Client: My target is the Hsp90 activator from Acidomonas methanolica, possibly just one domain of it, and my binder is a nanobody.

Target sequence: MHERSATILIKAPHTVVWDALTSPSQIERYFFGTKLTTDWLIDSPMTFRGDYQGKTYEDRGTVLTFDPPTGLSYSYWSSFSGTEDLPATRLIIRYVLERFLHELNR

Starting design: QVQLVESGGGLVQPGGSLRLSCAASGFTFIFALMNWYRQVPGQGLEWVTSIPMFRPPTYADSVKGRFTVSRDNPKSTVSLQMNSLKPEDTGVYYCMAESKFLKPTKHWGQGTQVTVSS

A model of the two together, with the target as the first chain:
Amino acid sequence: MHERSATILIKAPHTVVWDALTSPSQIERYFFGTKLTTDWLIDSPMTFRGDYQGKTYEDRGTVLTFDPPTGLSYSYWSSFSGTEDLPATRLIIRYVLERFLHELNR
Amino acid sequence: QVQLVESGGGLVQPGGSLRLSCAASGFTFIFALMNWYRQVPGQGLEWVTSIPMFRPPTYADSVKGRFTVSRDNPKSTVSLQMNSLKPEDTGVYYCMAESKFLKPTKHWGQGTQVTVSS
């Protein structure tokens, strides 16, 4: 079992990035019409519903951490994975937003 | 800035195999729909395959069963395994990324040549 991570610099305010990661309407816009249902409360369920290739799907998650506007994590199971939805078959997805001040007010 | 760099092209005999790779940088790879296109001599640009995040890939009818696309989100790479190659698969293969995350984007690589000939 290995943790994998990637880092990228995004030239946008961190609040804009946070909205894109957490807002159901944003997720629907960029993630193939997927409708996220969540209250972002720790240990509460998440559902990701939509249509892909003419078939309805429901992926599932659980909120693990939620520290607006800088960090969140959740478990994720895809109905396309070919696996049963069990703790061992879920991915853990974590986002950490770091704010970089490259220029002082000058 | 944004880069997509394809590799793995070459000359192969009919029935042979090649594995193409696309190394991506400078954008939010995990939210992108990753695509392979090819430019076949004498024809326009032809869609080959797409692979979204967390969803099965899709393929053009002409390559189904012979080509397999995969992505490695932490490494920001897409691979195209091409088996049972035919002369009509000859062309320049392009990796293309498109995303609606934050602002809509579309980025193309420079291409890698695949030649299938005896």
């Amino acid at each position: 079992m290995h943790e994998r991570s990637a880092t990228i610099l995004i030239k946008a305010p961190h609040t804009v990035v946070w909205d894109a990661l957490t807002s159901p309407s944003q997720i629907e816009r960029y993630f193939f019409g997927t409708k996220l249902t969540t209250d972002w409360l720790i240990d509460s369920p998440m559902t990701f519903r939509g249509d892909y290739q003419g078939k309805t799907y429901e992926d599932r998650g659980t909120v693990l951490t939620f520290d607006p506007p800088t960090g969140l994590s959740y478990s994720y199971w895809s109905s396309f994975s070919g696996t049963e939805d069990l703790p061992a078959t879920r991915l853990i997805i974590r986002y950490v937003l770091e704010r970089f001040l490259h220029e002082l007010n000058r | 800035q944004v880069q997509l760099v394809e590799s793995g092209g070459g000359l192969v005999q009919p029935g042979g195999s090649l594995r193409l790779s696309c190394a991506a940088s400078g954008f939010t790879f995990i939210f992108a729909l990753m695509n392979w296109y090819r430019q076949v001599p004498g024809q326009g640009l032809e869609w080959v395959t797409s692979i979204p995040m967390f969803r099965p890939p899709t393929y053009a009818d002409s390559v189904k069963g012979r080509f397999t696309v995969s992505r490695d989100n932490p490494k920001s790479t897409v691979s195209l395994q091409m088996n049972s190659l035919k002369p009509e698969d000859t062309g320049v293969y392009y990796c293309m990324a498109e995303s609606k995350f934050l602002k809509p984007t579309k980025h193309w690589g420079q291409g890698t040549q695949v030649t299938v000939s005896s």

How does the binder sit?

Consultant: With each chain numbered sequentially, CDR1 lies against target I10, L21, Y30 and Y95. CDR2 reaches the target's F31–F32 loop and strand residues including Y52, Y57, D59 and Y76. CDR3 rests on helical residues from target V16 to Y30, and the framework approaches target R4. All structures and effects here come from computational prediction, not measurement. Each step is compared with the working design, the best so far.

Client: The first step is P56L in CDR2. The proline packs against target Y52 and F80, and its backbone hydrogen-bonds to Y52. Does the change make association less stable?

Consultant: Yes, predicted association becomes less stable, so P56 stays. Leucine touches target Y57, D59 and F80 but gives up both links to Y52. Proline's compact, rigid ring probably holds the loop against that tyrosine.

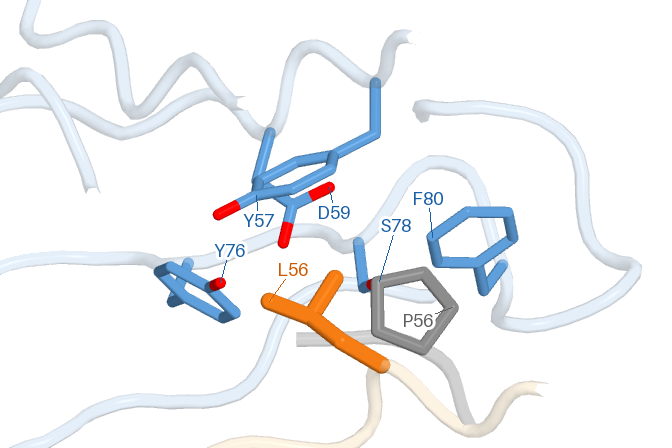
P56L near target Y57, D59 and F80, with the old side chain gray, the new one orange and target residues blue. These views use one predicted model apiece and draw its polar contacts as dashes; only those that persist from model to model count as bonds in the text.

Client: Take T28Y in CDR1 with K100I in CDR3. T28 touches target I10, while K100 lies on target Y30 and makes a backbone hydrogen bond to R29. Is affinity lost or gained?

Consultant: It loses predicted affinity, and neither change is kept. I100 preserves the contacts and adds packing on target R29, but Y28 only grazes target I8, L21 and Y95. The ring may be too bulky to settle, though either change could be responsible.

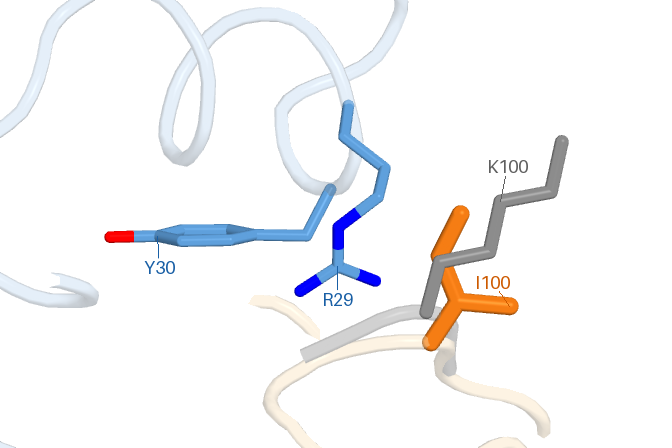
K100I beside target R29 and Y30.

Client: Do T28V and I30L, both in CDR1, improve binding? The old residues touch target I10 and Y95, respectively.

Consultant: Yes, predicted binding improves, and both enter the working design. V28 meets target I8, L30 stays on Y95, and binder R55 gains a hydrogen bond to target T34. Replacing threonine's hydroxyl with a methyl plausibly suits the greasy isoleucines, but the two changes share the credit.

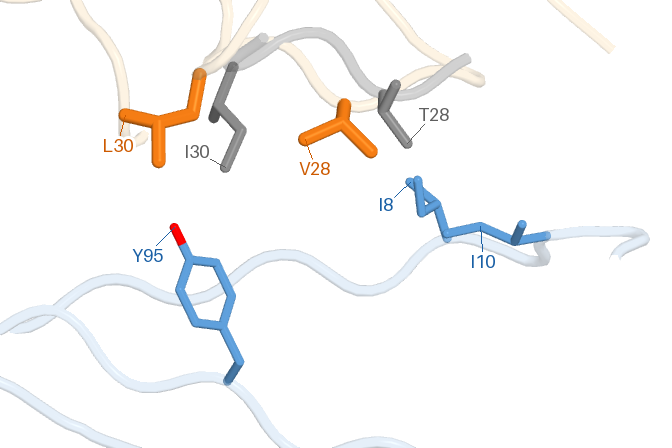
T28V and I30L with target I8, I10 and Y95.

Client: T58V in CDR2 comes with L102T in CDR3. T58 skims target Y52 and Q53, and L102 lies on target V16 and V17. Is the complex destabilized?

Consultant: Yes, the modelled complex is far less stable, so both are dropped. No reliable binding arrangement emerges. A shorter, polar threonine may cover the two valines poorly, but T58V cannot be excluded as a cause.

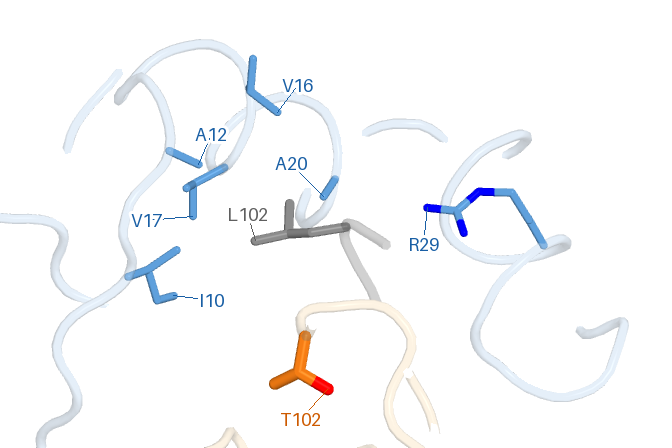
L102T overlaid on the earlier pose, near target V16, V17 and A20.

Client: What about F54M with T58N in CDR2? F54 nestles among target F31, Y76, L91 and I93, with a backbone hydrogen bond to S78, while T58 has only its light contacts. Gain or loss?

Consultant: Neither: predicted affinity is about the same, and the working design stands. M54 retains only target Y76, while N58 hydrogen-bonds to target Y52 and Q53. The new polar links may offset the lost packing.

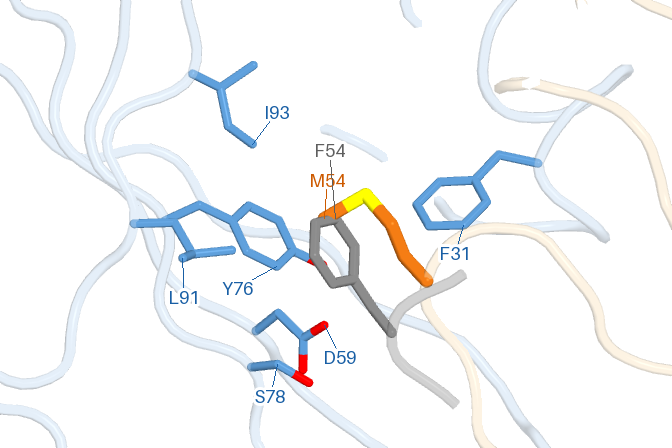
F54M among target F31, Y76, L91 and I93.

Client: Does F54Y with R55N help binding? F54 occupies that same pocket. Its CDR2 neighbour R55 forms a salt bridge with target D59, hydrogen-bonds to T34 and Y57, and lies against Y52, Y57 and F80.

Consultant: No, predicted binding is far worse, and both are discarded. Y54 touches only target Y76, and N55 only Y57 and F80. Methionine gave up the same pocket contacts without an overall penalty, so I suspect the loss of arginine's charge and reach, although tyrosine's hydroxyl may also fit badly.

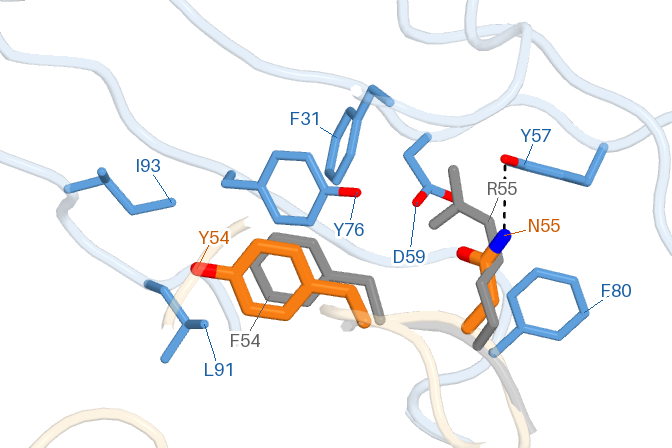
F54Y and R55N near target Y57, D59, Y76 and F80.

Client: Binder L33, in CDR1, rests against target F32. Does L33G make association less stable?

Consultant: Yes, the computed association is less stable, so leucine remains. Glycine makes no lasting target contact. Removing the side chain probably uncovers the aromatic ring and may loosen the binder's loop.

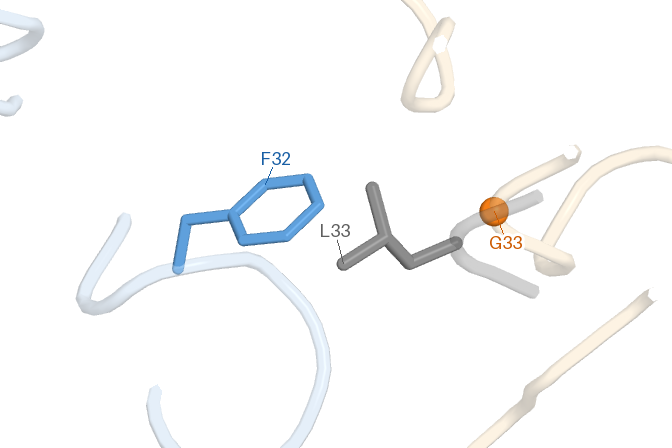
L33G beside target F32.

Client: Consider P52Q with P56I in CDR2. Binder P52 contacts target F32 and Y52, and P56 holds target Y52 and F80. Which way does affinity go?

Consultant: Predicted affinity falls sharply, and neither is adopted. Q52 touches target F31 and hydrogen-bonds to T34, while I56, like leucine earlier, leaves target Y52 for Y57 and D59. The binder shifts, and its own F31 loses target Y30 and Y95. Removing both prolines may reshape CDR2 enough to disturb CDR1's fit.

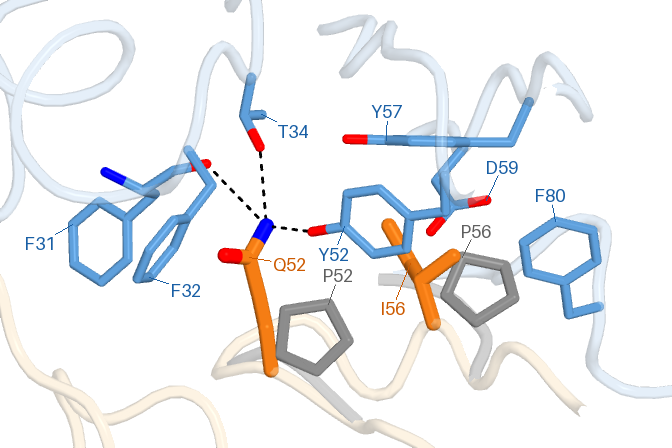
P52Q and P56I with target F31, T34, Y52 and Y57.

Client: Does P56Q with L102Q improve binding? These replace the CDR2 proline on target Y52 and F80 and the CDR3 leucine on target V16 and V17.

Consultant: No, binding is predicted to be far worse, and the working design is unchanged. The model cannot place the binder with confidence. Flexible, polar glutamines seem poor substitutes at two largely nonpolar contacts, though their effects cannot be separated.

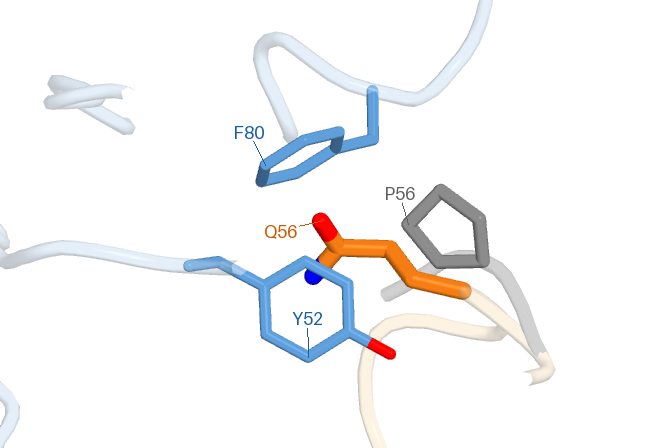
P56Q overlaid on the earlier pose, beside target Y52 and F80.

Client: And P56M alone, at that same contact with target Y52 and F80? Does it destabilize the complex?

Consultant: Yes, predicted stability drops, so proline stays. Methionine keeps the backbone hydrogen bond to target Y52 and the contact with F80, but no longer packs on Y52. The hydrogen bond alone is apparently insufficient.

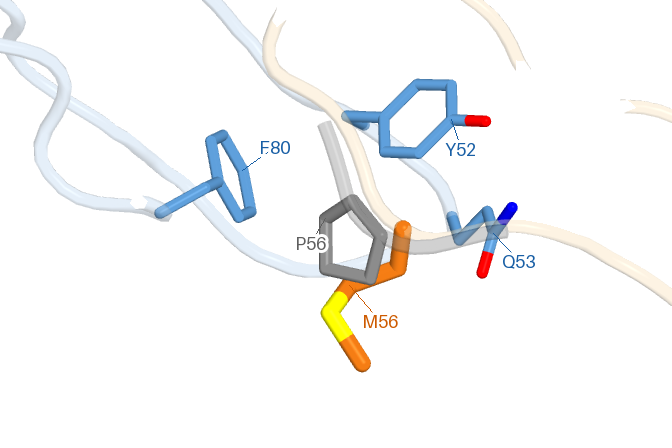
P56M near target Y52, Q53 and F80.

Client: F101 in CDR3 sits against target A20, L21 and Y30. Does F101E gain or lose affinity?

Consultant: It loses a great deal of predicted affinity and is set aside. No dependable pose is found. Glutamate removes the ring and brings a charge to a hydrophobic helical patch, where shedding its water is probably costly.

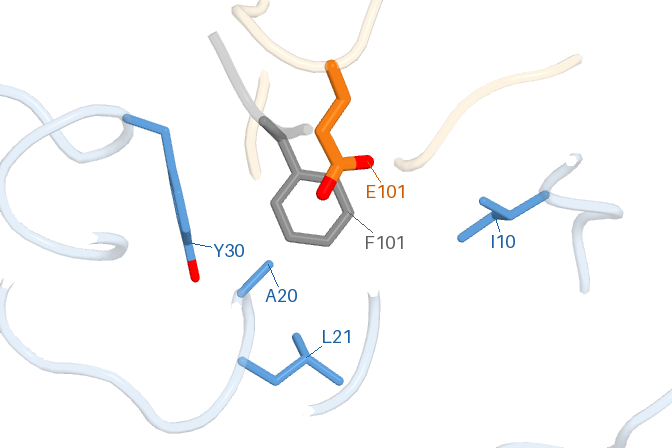
F101E overlaid on the earlier pose, near target A20, L21 and Y30.

Client: Is binding improved by P52K, replacing the CDR2 proline that touches target F32 and Y52?

Consultant: Yes, modelled binding improves, and K52 joins the working design. Lysine touches the same two rings, presumably through its long hydrocarbon stem. Elsewhere, binder D72 regains a salt bridge with target R4, and R55 loses its hydrogen bond to target T34. These contacts do not clearly explain the gain.

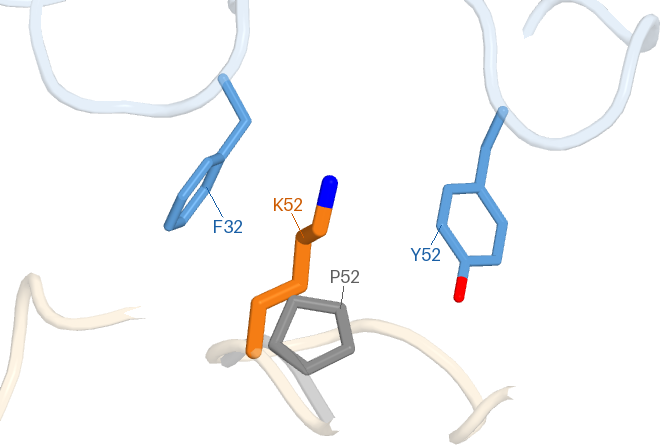
P52K between target F32 and Y52.

Client: Now L33T in CDR1 with P56F in CDR2. L33 covers target F32, and P56 still holds target Y52 and F80. Does association weaken?

Consultant: Yes, it is predicted to weaken greatly, so neither is carried forward. T33 hardly reaches target F32. F56 contacts target Y52, Y57 and F80 but lacks the backbone hydrogen bond. Both changes may contribute, and no replacement at 56 has preserved both of proline's links to Y52.

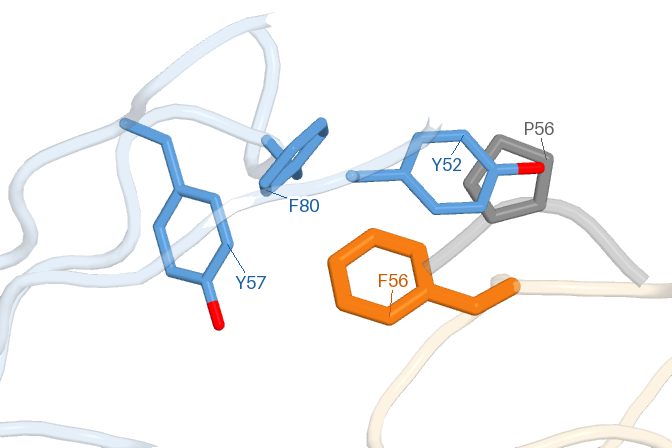
P56F with target Y52, Y57 and F80.

Client: How does affinity respond to V28A in CDR1 with F54K in CDR2? V28 now touches target I8 and I10, and F54 fills the pocket of target F31, Y76, L91 and I93.

Consultant: Predicted affinity drops steeply, and both are rejected. There is no trustworthy pose to inspect. Burying lysine's charge in that pocket is a plausible cause, while alanine may also be too short for the isoleucines.

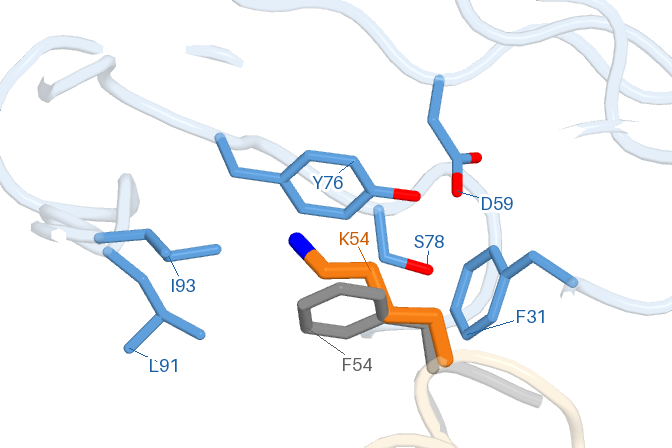
F54K overlaid on the earlier pose, among target F31, Y76, L91 and I93.

Client: Do G26I in CDR1 and T58M in CDR2 improve binding? G26 only brushes target I8, and T58 target Y52 and Q53.

Consultant: No, computed binding gets worse, so the working design stands. I26 still only brushes target I8, while M58 settles against target Y52. The contacts leave the decline unexplained, though the loop may need glycine's backbone freedom.

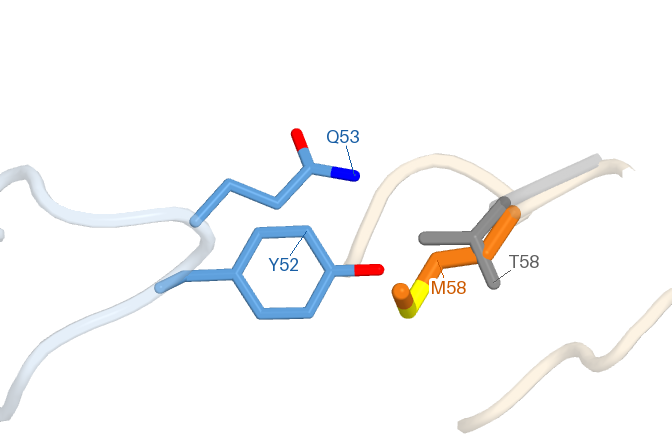
T58M beside target Y52 and Q53.

Client: M53 in CDR2 lies against target F31. Does M53P make association less stable?

Consultant: No, predicted association becomes more stable, and the change is kept. P53 touches both target F31 and F32. Binder L30 moves from target Y95 to I93, while F54 trades target I93 for closer contact with S78. Proline may brace the loop while presenting its ring to the two phenylalanines.

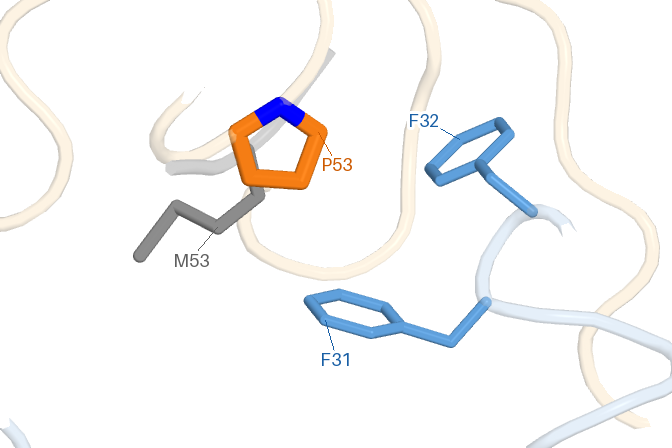
M53P against target F31 and F32.

Client: Which design is best overall?

Consultant: The one carrying T28V, I30L, P52K and M53P. Its predicted binding is far better than the starting design's, and its interface is modelled with confidence.

Final design: QVQLVESGGGLVQPGGSLRLSCAASGFVFLFALMNWYRQVPGQGLEWVTSIKPFRPPTYADSVKGRFTVSRDNPKSTVSLQMNSLKPEDTGVYYCMAESKFLKPTKHWGQGTQVTVSS

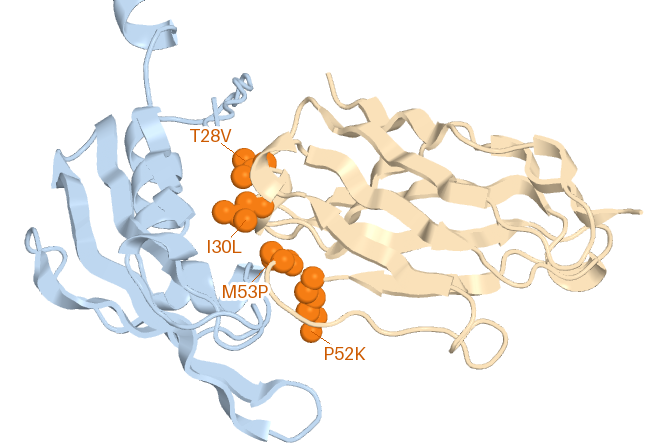
The whole final complex, with the target pale blue, the binder pale orange and side chains that differ from the start as orange spheres.

Client: So what does this target want from a binder?

Consultant: The predictions favor nonpolar contact across all three loops. In CDR1, that means modest aliphatic residues at 28 and 30, leucine at 33 against target F32, and the binder's F31, never varied, on target L21, Y30 and Y95. In CDR3, they favor F101 on the helical patch and, less certainly, L102 near target V17.

In CDR2, they favor lysine at 52 and proline at 53 by target F32, a hydrophobic residue at 54 facing target Y76, arginine at 55 pairing with target D59, and proline at 56 against target Y52. The evidence for 54 and 55 comes only from paired changes.

The clearest things to avoid, by these predictions, are replacing P56, stripping the side chain from 33 and putting an acidic residue at 101. A charge at 54 and polar residues at 102 are also suspect.